The target was a Peptidase S11 D-Ala-D-Ala carboxypeptidase A C-terminal domain-containing protein.

Target sequence: MALYENLIREEKDGTISFGDYTLEAKQKVSDFQHNGDLYKVKTFHEITKLEKNGLFVYESVPGTAVSHLDISEKEVSFFVKGNEDAQITLELEAEKEYKIFIDGTNVGKMKTNLGGKLVISTELNCEREVEVRVIKL

Starting nanobody, numbered sequentially along its chain: EVQLVESGGGLVQPGGSLTLSCAASGSISGVVEIAWYRQAPGKKRELVAGINKLGMEFYADSVKGRFTISRDNAKNSVYLQMNSLRAEDTAVYYCAVATSIRMSADHWGQGTLVTVSS

The two are predicted to dock like this:
């Protein structure tokens, strides 16, 4: 049973939401236009992946549902829900330090690699959303 | 600072072709994409086509199959080949760059007018 009918959508606050971890088979939406950029999502129980203009933005293993993704110069924030603990990869600025908050708790600092990727592990269950904030230092 | 100079706009008949050019100069390190946008009178500026730092091209649905973006790295230039032009393609076309993976286009050229009319 699909969690949402729209696998990617714009929220009233101008953020985007995407993904459905309840899907048995991979589903894809391409060419979703938001604020002058083209987004593609691929999602099901094994993975959720978001690209912007062909560039990596977000990936989770296993699949997740993300709401209110907000990307700014200093911060990436979103809420995430899933059936089980997930490893989340974000595209950020290369070789920069970031402070990470999960549900408002500072879980430490991490420095991105040369490719700008940062990997976060978070505990998930299907009962509630988990807030993630990644703030550039 | 990145500087963008567009050229190639003009008047063209329906069904015709036109090539737009965007020359980038200045500090181009850190550019993650170059894209063409357009704005028709009374409408919002919309994405037309772009090419990202990995060399992947992307196109709005309205121009797929008719427009082709290409890059000449030696000249730091990007071209938009527009074929099978229609009246609805009439707009001011802007070249823009994004200098952050996390942000939309943040530096814009002055624009070049394309008019498709009999």

All structures and binding outcomes described here were computed, not measured.

## Variant 1

Asparagine in place of the binder's Tyr59, in CDR2, gave a predicted loss. Both side chains only grazed target Asp31 and Leu38, so the contacts did not explain the difference. The starting design remained the baseline, the best design so far.

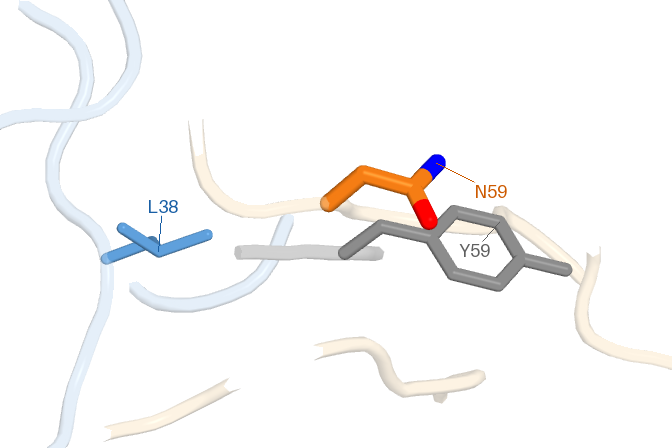
Asparagine (orange) in place of Tyr59 (gray), with target Leu38 (blue). Each close-up shows one of several predicted models, with close polar atoms joined by dashes; the text goes by what most predictions agree on, which may be fewer bonds.

## Variant 2

Tyrosine in place of Leu54, in CDR2, left the prediction essentially unchanged. The ring lay against target Leu55 as the leucine had, suggesting that either could cover this nonpolar side chain, although binder Phe58 lost its contact with target Leu38. Leucine was retained.

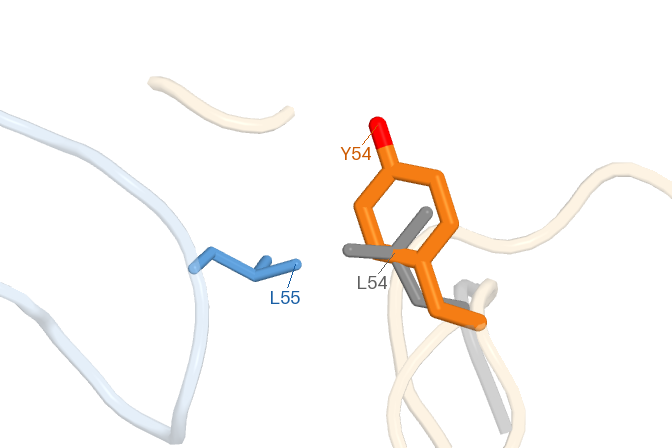
Tyrosine in place of Leu54, with target Leu55.

## Variant 3

Serine in place of Gly30 (CDR1), glycine in place of Leu54 (CDR2) and arginine in place of Ile101 (CDR3) were together strongly disfavored by the calculation. Gly30 had made no lasting target contact, but Leu54 had covered target Leu55, and Ile101 had rested against target Glu91 while its backbone hydrogen-bonded to target Lys52. The variant could not be placed reliably on the target. Removing nonpolar side chains may have contributed, but no single mutation could be blamed.

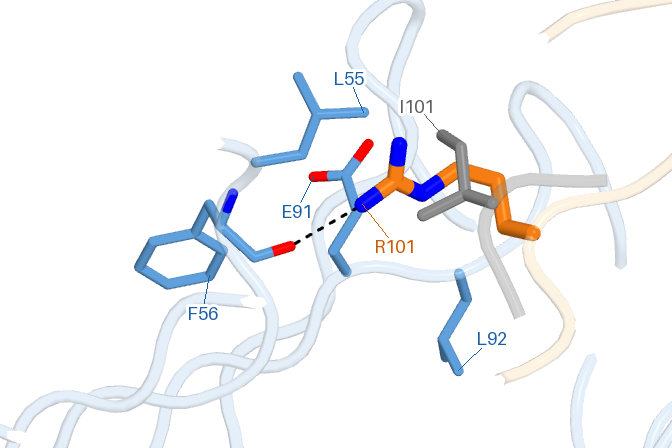
Arginine in place of Ile101, with target Leu55, Phe56, Glu91 and Leu92.

## Variant 4

Arginine in place of Asn52, in CDR2, produced a large predicted loss. The asparagine had hydrogen-bonded to the backbone of target Asn53 and lain against target Leu55. With arginine, no dependable binding mode emerged, perhaps because a long, charged side chain could not fit where a compact amide had met the target's main chain.

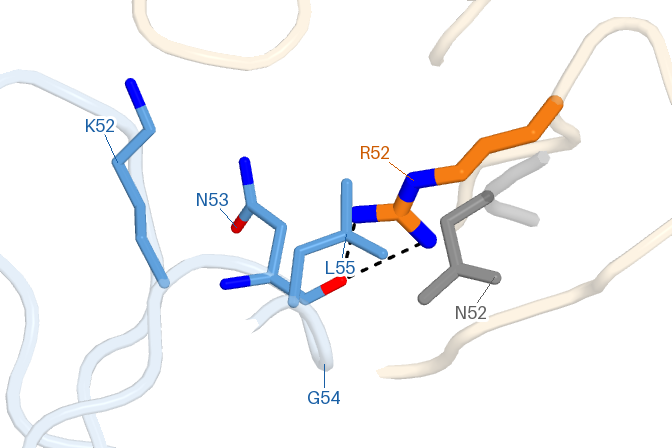
Arginine in place of Asn52, with target Lys52, Asn53, Gly54 and Leu55.

## Variant 5

Leucine in place of Arg102, in CDR3, brought a predicted gain. The arginine had contacted target Ile71, Glu73 and Leu92, hydrogen-bonded to the backbone of Ser72 and Glu73, and formed a salt bridge with Glu93, but it also sat near the target's positive Lys136. Leucine gave up the polar bonds and settled against target Ile71, Leu92 and Glu93. A better nonpolar match and relief of repulsion probably outweighed those bonds. This variant became the baseline.

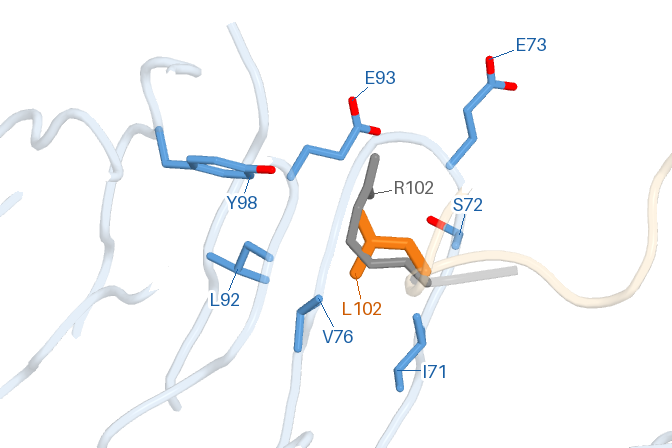
Leucine in place of Arg102, with target residues including Ile71, Glu73, Leu92 and Glu93.

## Variant 6

Aspartate in place of Asn52 in CDR2, combined with lysine in place of Ser100 and aspartate in place of Ser104 in CDR3, led to a large predicted loss. No reliable complex was obtained. Ser100 had only brushed target Glu93, whereas Asn52 had hydrogen-bonded to the backbone of target Asn53, and Ser104 to target Asp37. Aspartate lacks asparagine's hydrogen-bond donor, and at position 104 it might have repelled Asp37, but these effects were not separated.

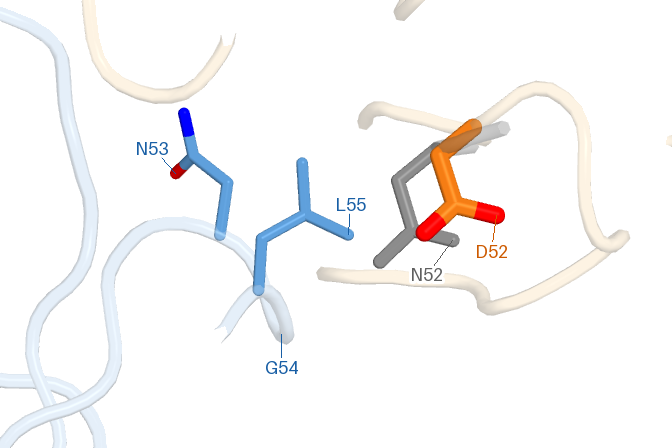
Aspartate in place of Asn52, superimposed on the baseline pose, with target Asn53, Gly54 and Leu55.

## Variant 7

The calculation disfavored tryptophan in place of Phe58, in CDR2. Both rings lay against target Leu38 and Asn53. However, binder Tyr37 lost its hydrogen bond and packing with target Gly36, and binder Glu33 no longer pressed against target Asn53. The bulkier ring seemed to keep its own contacts at its neighbors' expense.

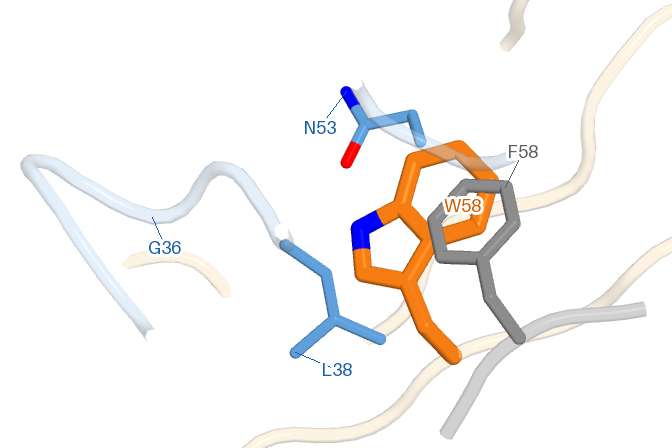
Tryptophan in place of Phe58, with target Gly36, Leu38 and Asn53.

## Variant 8

Histidine in place of Phe58 was strongly disfavored. It still met target Leu38 and Asn53, and added a hydrogen bond to the latter, but the binder shifted. Its Leu102 reached target Val57 and Val76, while its Tyr37 and Leu47 lost hydrogen bonds to target Gly36 and Gln33, respectively, and its Lys53 drew away from target Leu55. The new bond apparently could not compensate for a more polar ring and an altered fit.

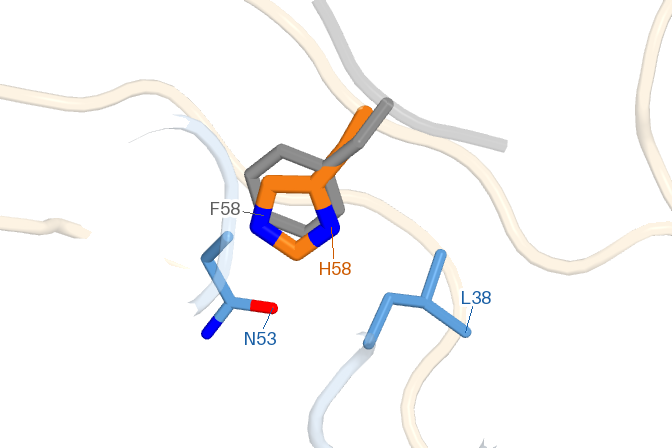
Histidine in place of Phe58, with target Leu38 and Asn53.

## Variant 9

Valine in place of Glu33, in CDR1, was favored by the calculation. The glutamate had touched and hydrogen-bonded to target Asn53, but lay near the negative charge of target Asp37. Valine only skimmed target Asn53 and Leu55, so the benefit probably came from removing repulsion. Val33 joined Leu102 in the baseline.

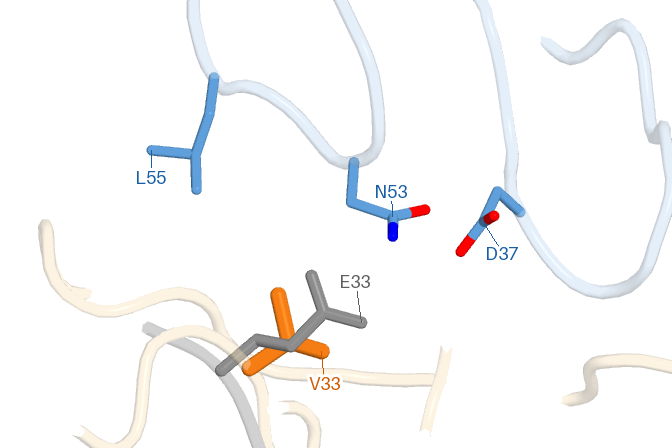
Valine in place of Glu33, with target Asp37, Asn53 and Leu55.

## Variant 10

Histidine in place of Met56 and isoleucine in place of Tyr59 in CDR2, with serine in place of Met103 in CDR3, yielded a predicted gain. Positions 56 and 59 stayed in marginal contact with target Gly54 and Leu38, respectively. Met103 had leaned on target Ser72 and Glu73, whereas Ser103 hydrogen-bonded through its backbone to target Lys52. Elsewhere, binder Lys64 lost its salt bridge with target Asp31. The small serine may have eased the backbone's approach, though its contribution was not isolated. All three mutations were carried forward.

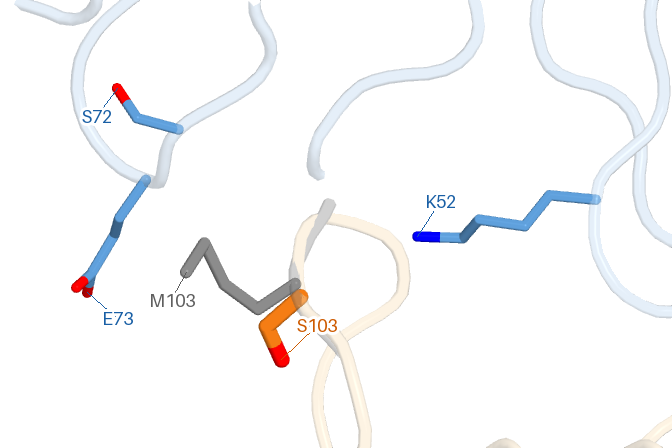
Serine in place of Met103, with target Lys52, Ser72 and Glu73.

## Variant 11

With phenylalanine in place of Lys53 in CDR2, and leucine in place of Ile101 and glycine in place of Leu102 in CDR3, the predicted loss was large. The binder moved, and Phe53 engaged target Leu55 more fully than lysine had. Leu101 kept the backbone bond to target Lys52 but lacked isoleucine's packing against target Leu55, Glu91 and Leu92, while Gly102 could not replace leucine against target Ile71 and Leu92. Diminished CDR3 packing was a plausible cause.

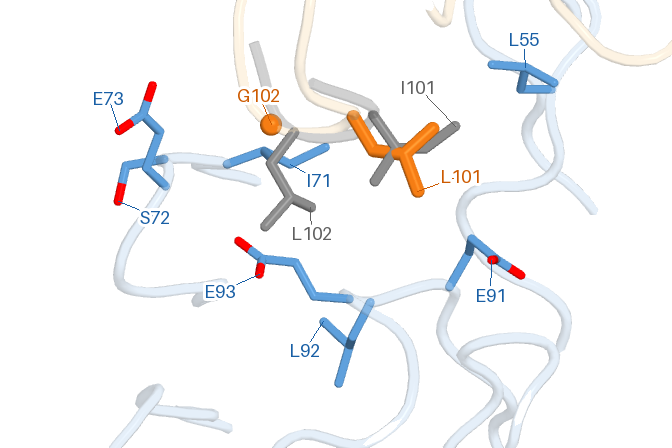
Glycine in place of Leu102 and leucine in place of Ile101, with target residues including Leu55, Ile71, Glu91 and Leu92.

## Variant 12

Serine in place of Asn52 and aspartate in place of Ile59 in CDR2, plus histidine in place of Ser104 in CDR3, were heavily disfavored. Ser52 still touched target Leu55 but lost the bond to the backbone of target Asn53. Asp59 grazed target Asp31 and Leu38, and His104 preserved serine's hydrogen bonds to target Asn35 and Asp37. New contacts from binder Val33 to target Asn53 and binder His56 to target Gly54 did not compensate. The missing bond at position 52 may have mattered, as may the acid placed near Asp31.

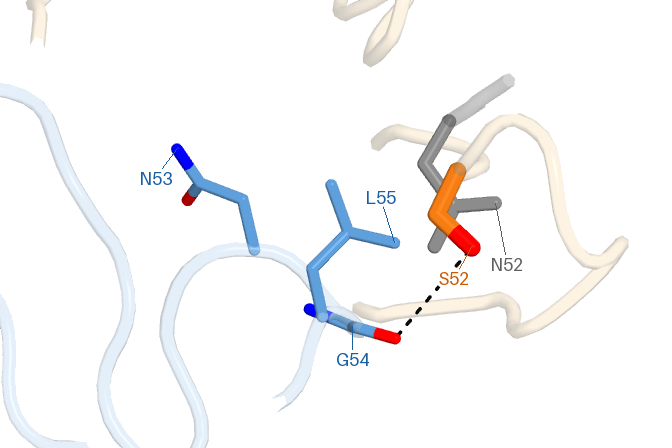
Serine in place of Asn52, with target Asn53, Gly54 and Leu55.

## Variant 13

Methionine in place of Ile59 made no appreciable difference to the prediction. Both side chains only brushed target Leu38, with methionine also skimming target Asp31, consistent with a position at the rim. The baseline kept isoleucine.

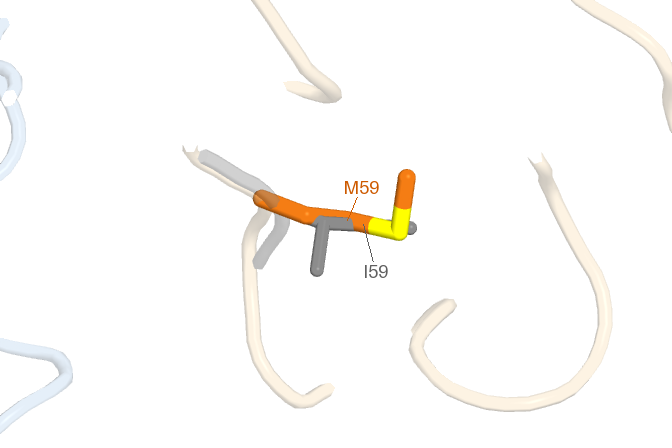
Methionine in place of Ile59, with no target residue near enough to be drawn.

## Variant 14

Valine in place of Phe58 resulted in a predicted loss. Contact with target Leu38 and Asn53 persisted, and binder Val33 gained packing against Asn53, so the contacts alone gave no explanation. Valine presumably covered less surface. Taken with tryptophan and histidine, it suggested that both size and nonpolar character mattered here.

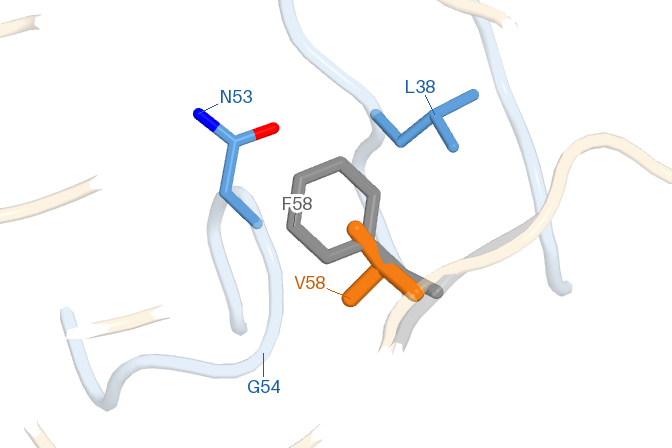
Valine in place of Phe58, with target Leu38, Asn53 and Gly54.

## Variant 15

The calculation strongly disfavored leucine in place of Asn52 and found no convincing arrangement of the complex. Leucine resembles asparagine in size and might have suited target Leu55, but its side chain cannot hydrogen-bond to the backbone of target Asn53. This pointed to a need for the amide itself.

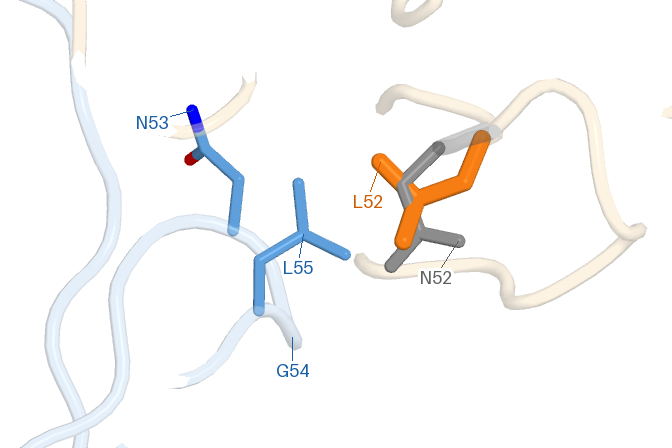
Leucine in place of Asn52, superimposed on the baseline pose, with target Asn53, Gly54 and Leu55.

## Variant 16

Tryptophan in place of Ser103, in CDR3, caused a large predicted loss. The ring rested on target Glu73, but this position's backbone bond to target Lys52 disappeared. Binder Lys64 regained its salt bridge with target Asp31, and binder Ile101 gained packing against target Lys52, without offsetting the loss. The bulky ring probably held the backbone away from its partner.

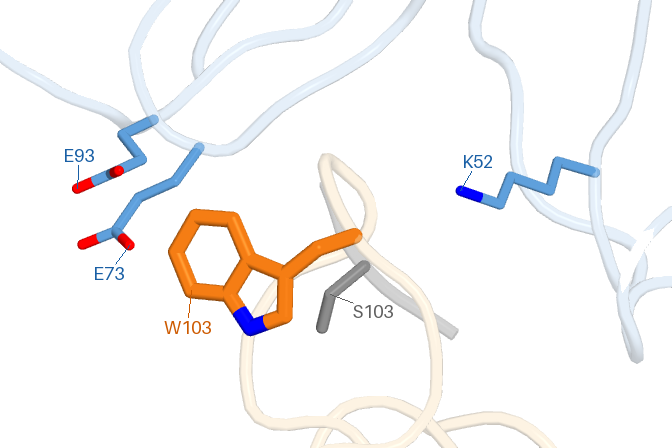
Tryptophan in place of Ser103, with target Lys52, Glu73 and Glu93.

## The resulting design

Variant 10 was the best overall, a large predicted gain over the start with a confidently modelled interface. It carried Val33, His56, Ile59, Leu102 and Ser103.

Final sequence: EVQLVESGGGLVQPGGSLTLSCAASGSISGVVVIAWYRQAPGKKRELVAGINKLGHEFIADSVKGRFTISRDNAKNSVYLQMNSLRAEDTAVYYCAVATSILSSADHWGQGTLVTVSS

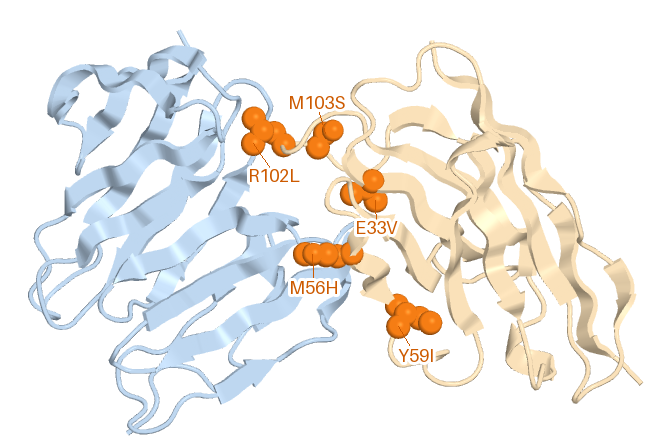
The final complex, with the target pale blue, the binder pale orange and side chains that differ from the start as orange spheres.

The predictions favored a binder that combined nonpolar packing with hydrogen bonds around the target's Lys52 to Leu55 segment. In CDR2, this meant asparagine at 52 to bond with the target backbone, phenylalanine at 58 against target Leu38 and Asn53, and leucine or tyrosine at 54 over target Leu55. In CDR3, it meant aliphatic side chains at 101 and 102 around target Leu92, and a small residue at 103, with the backbones of 101 and 103 bonded to target Lys52. Binder Ser104 and framework Tyr37 and Leu47 added hydrogen bonds along the target's Gln33 to Asp37 stretch.

The calculations argued against like charges near target Asp37 or Lys136, replacing binder Asn52 or Phe58, thinning the CDR3 packing, and adding bulk at 103. An extra hydrogen bond or salt bridge was not favored when it came with repulsion or disturbed the surrounding fit.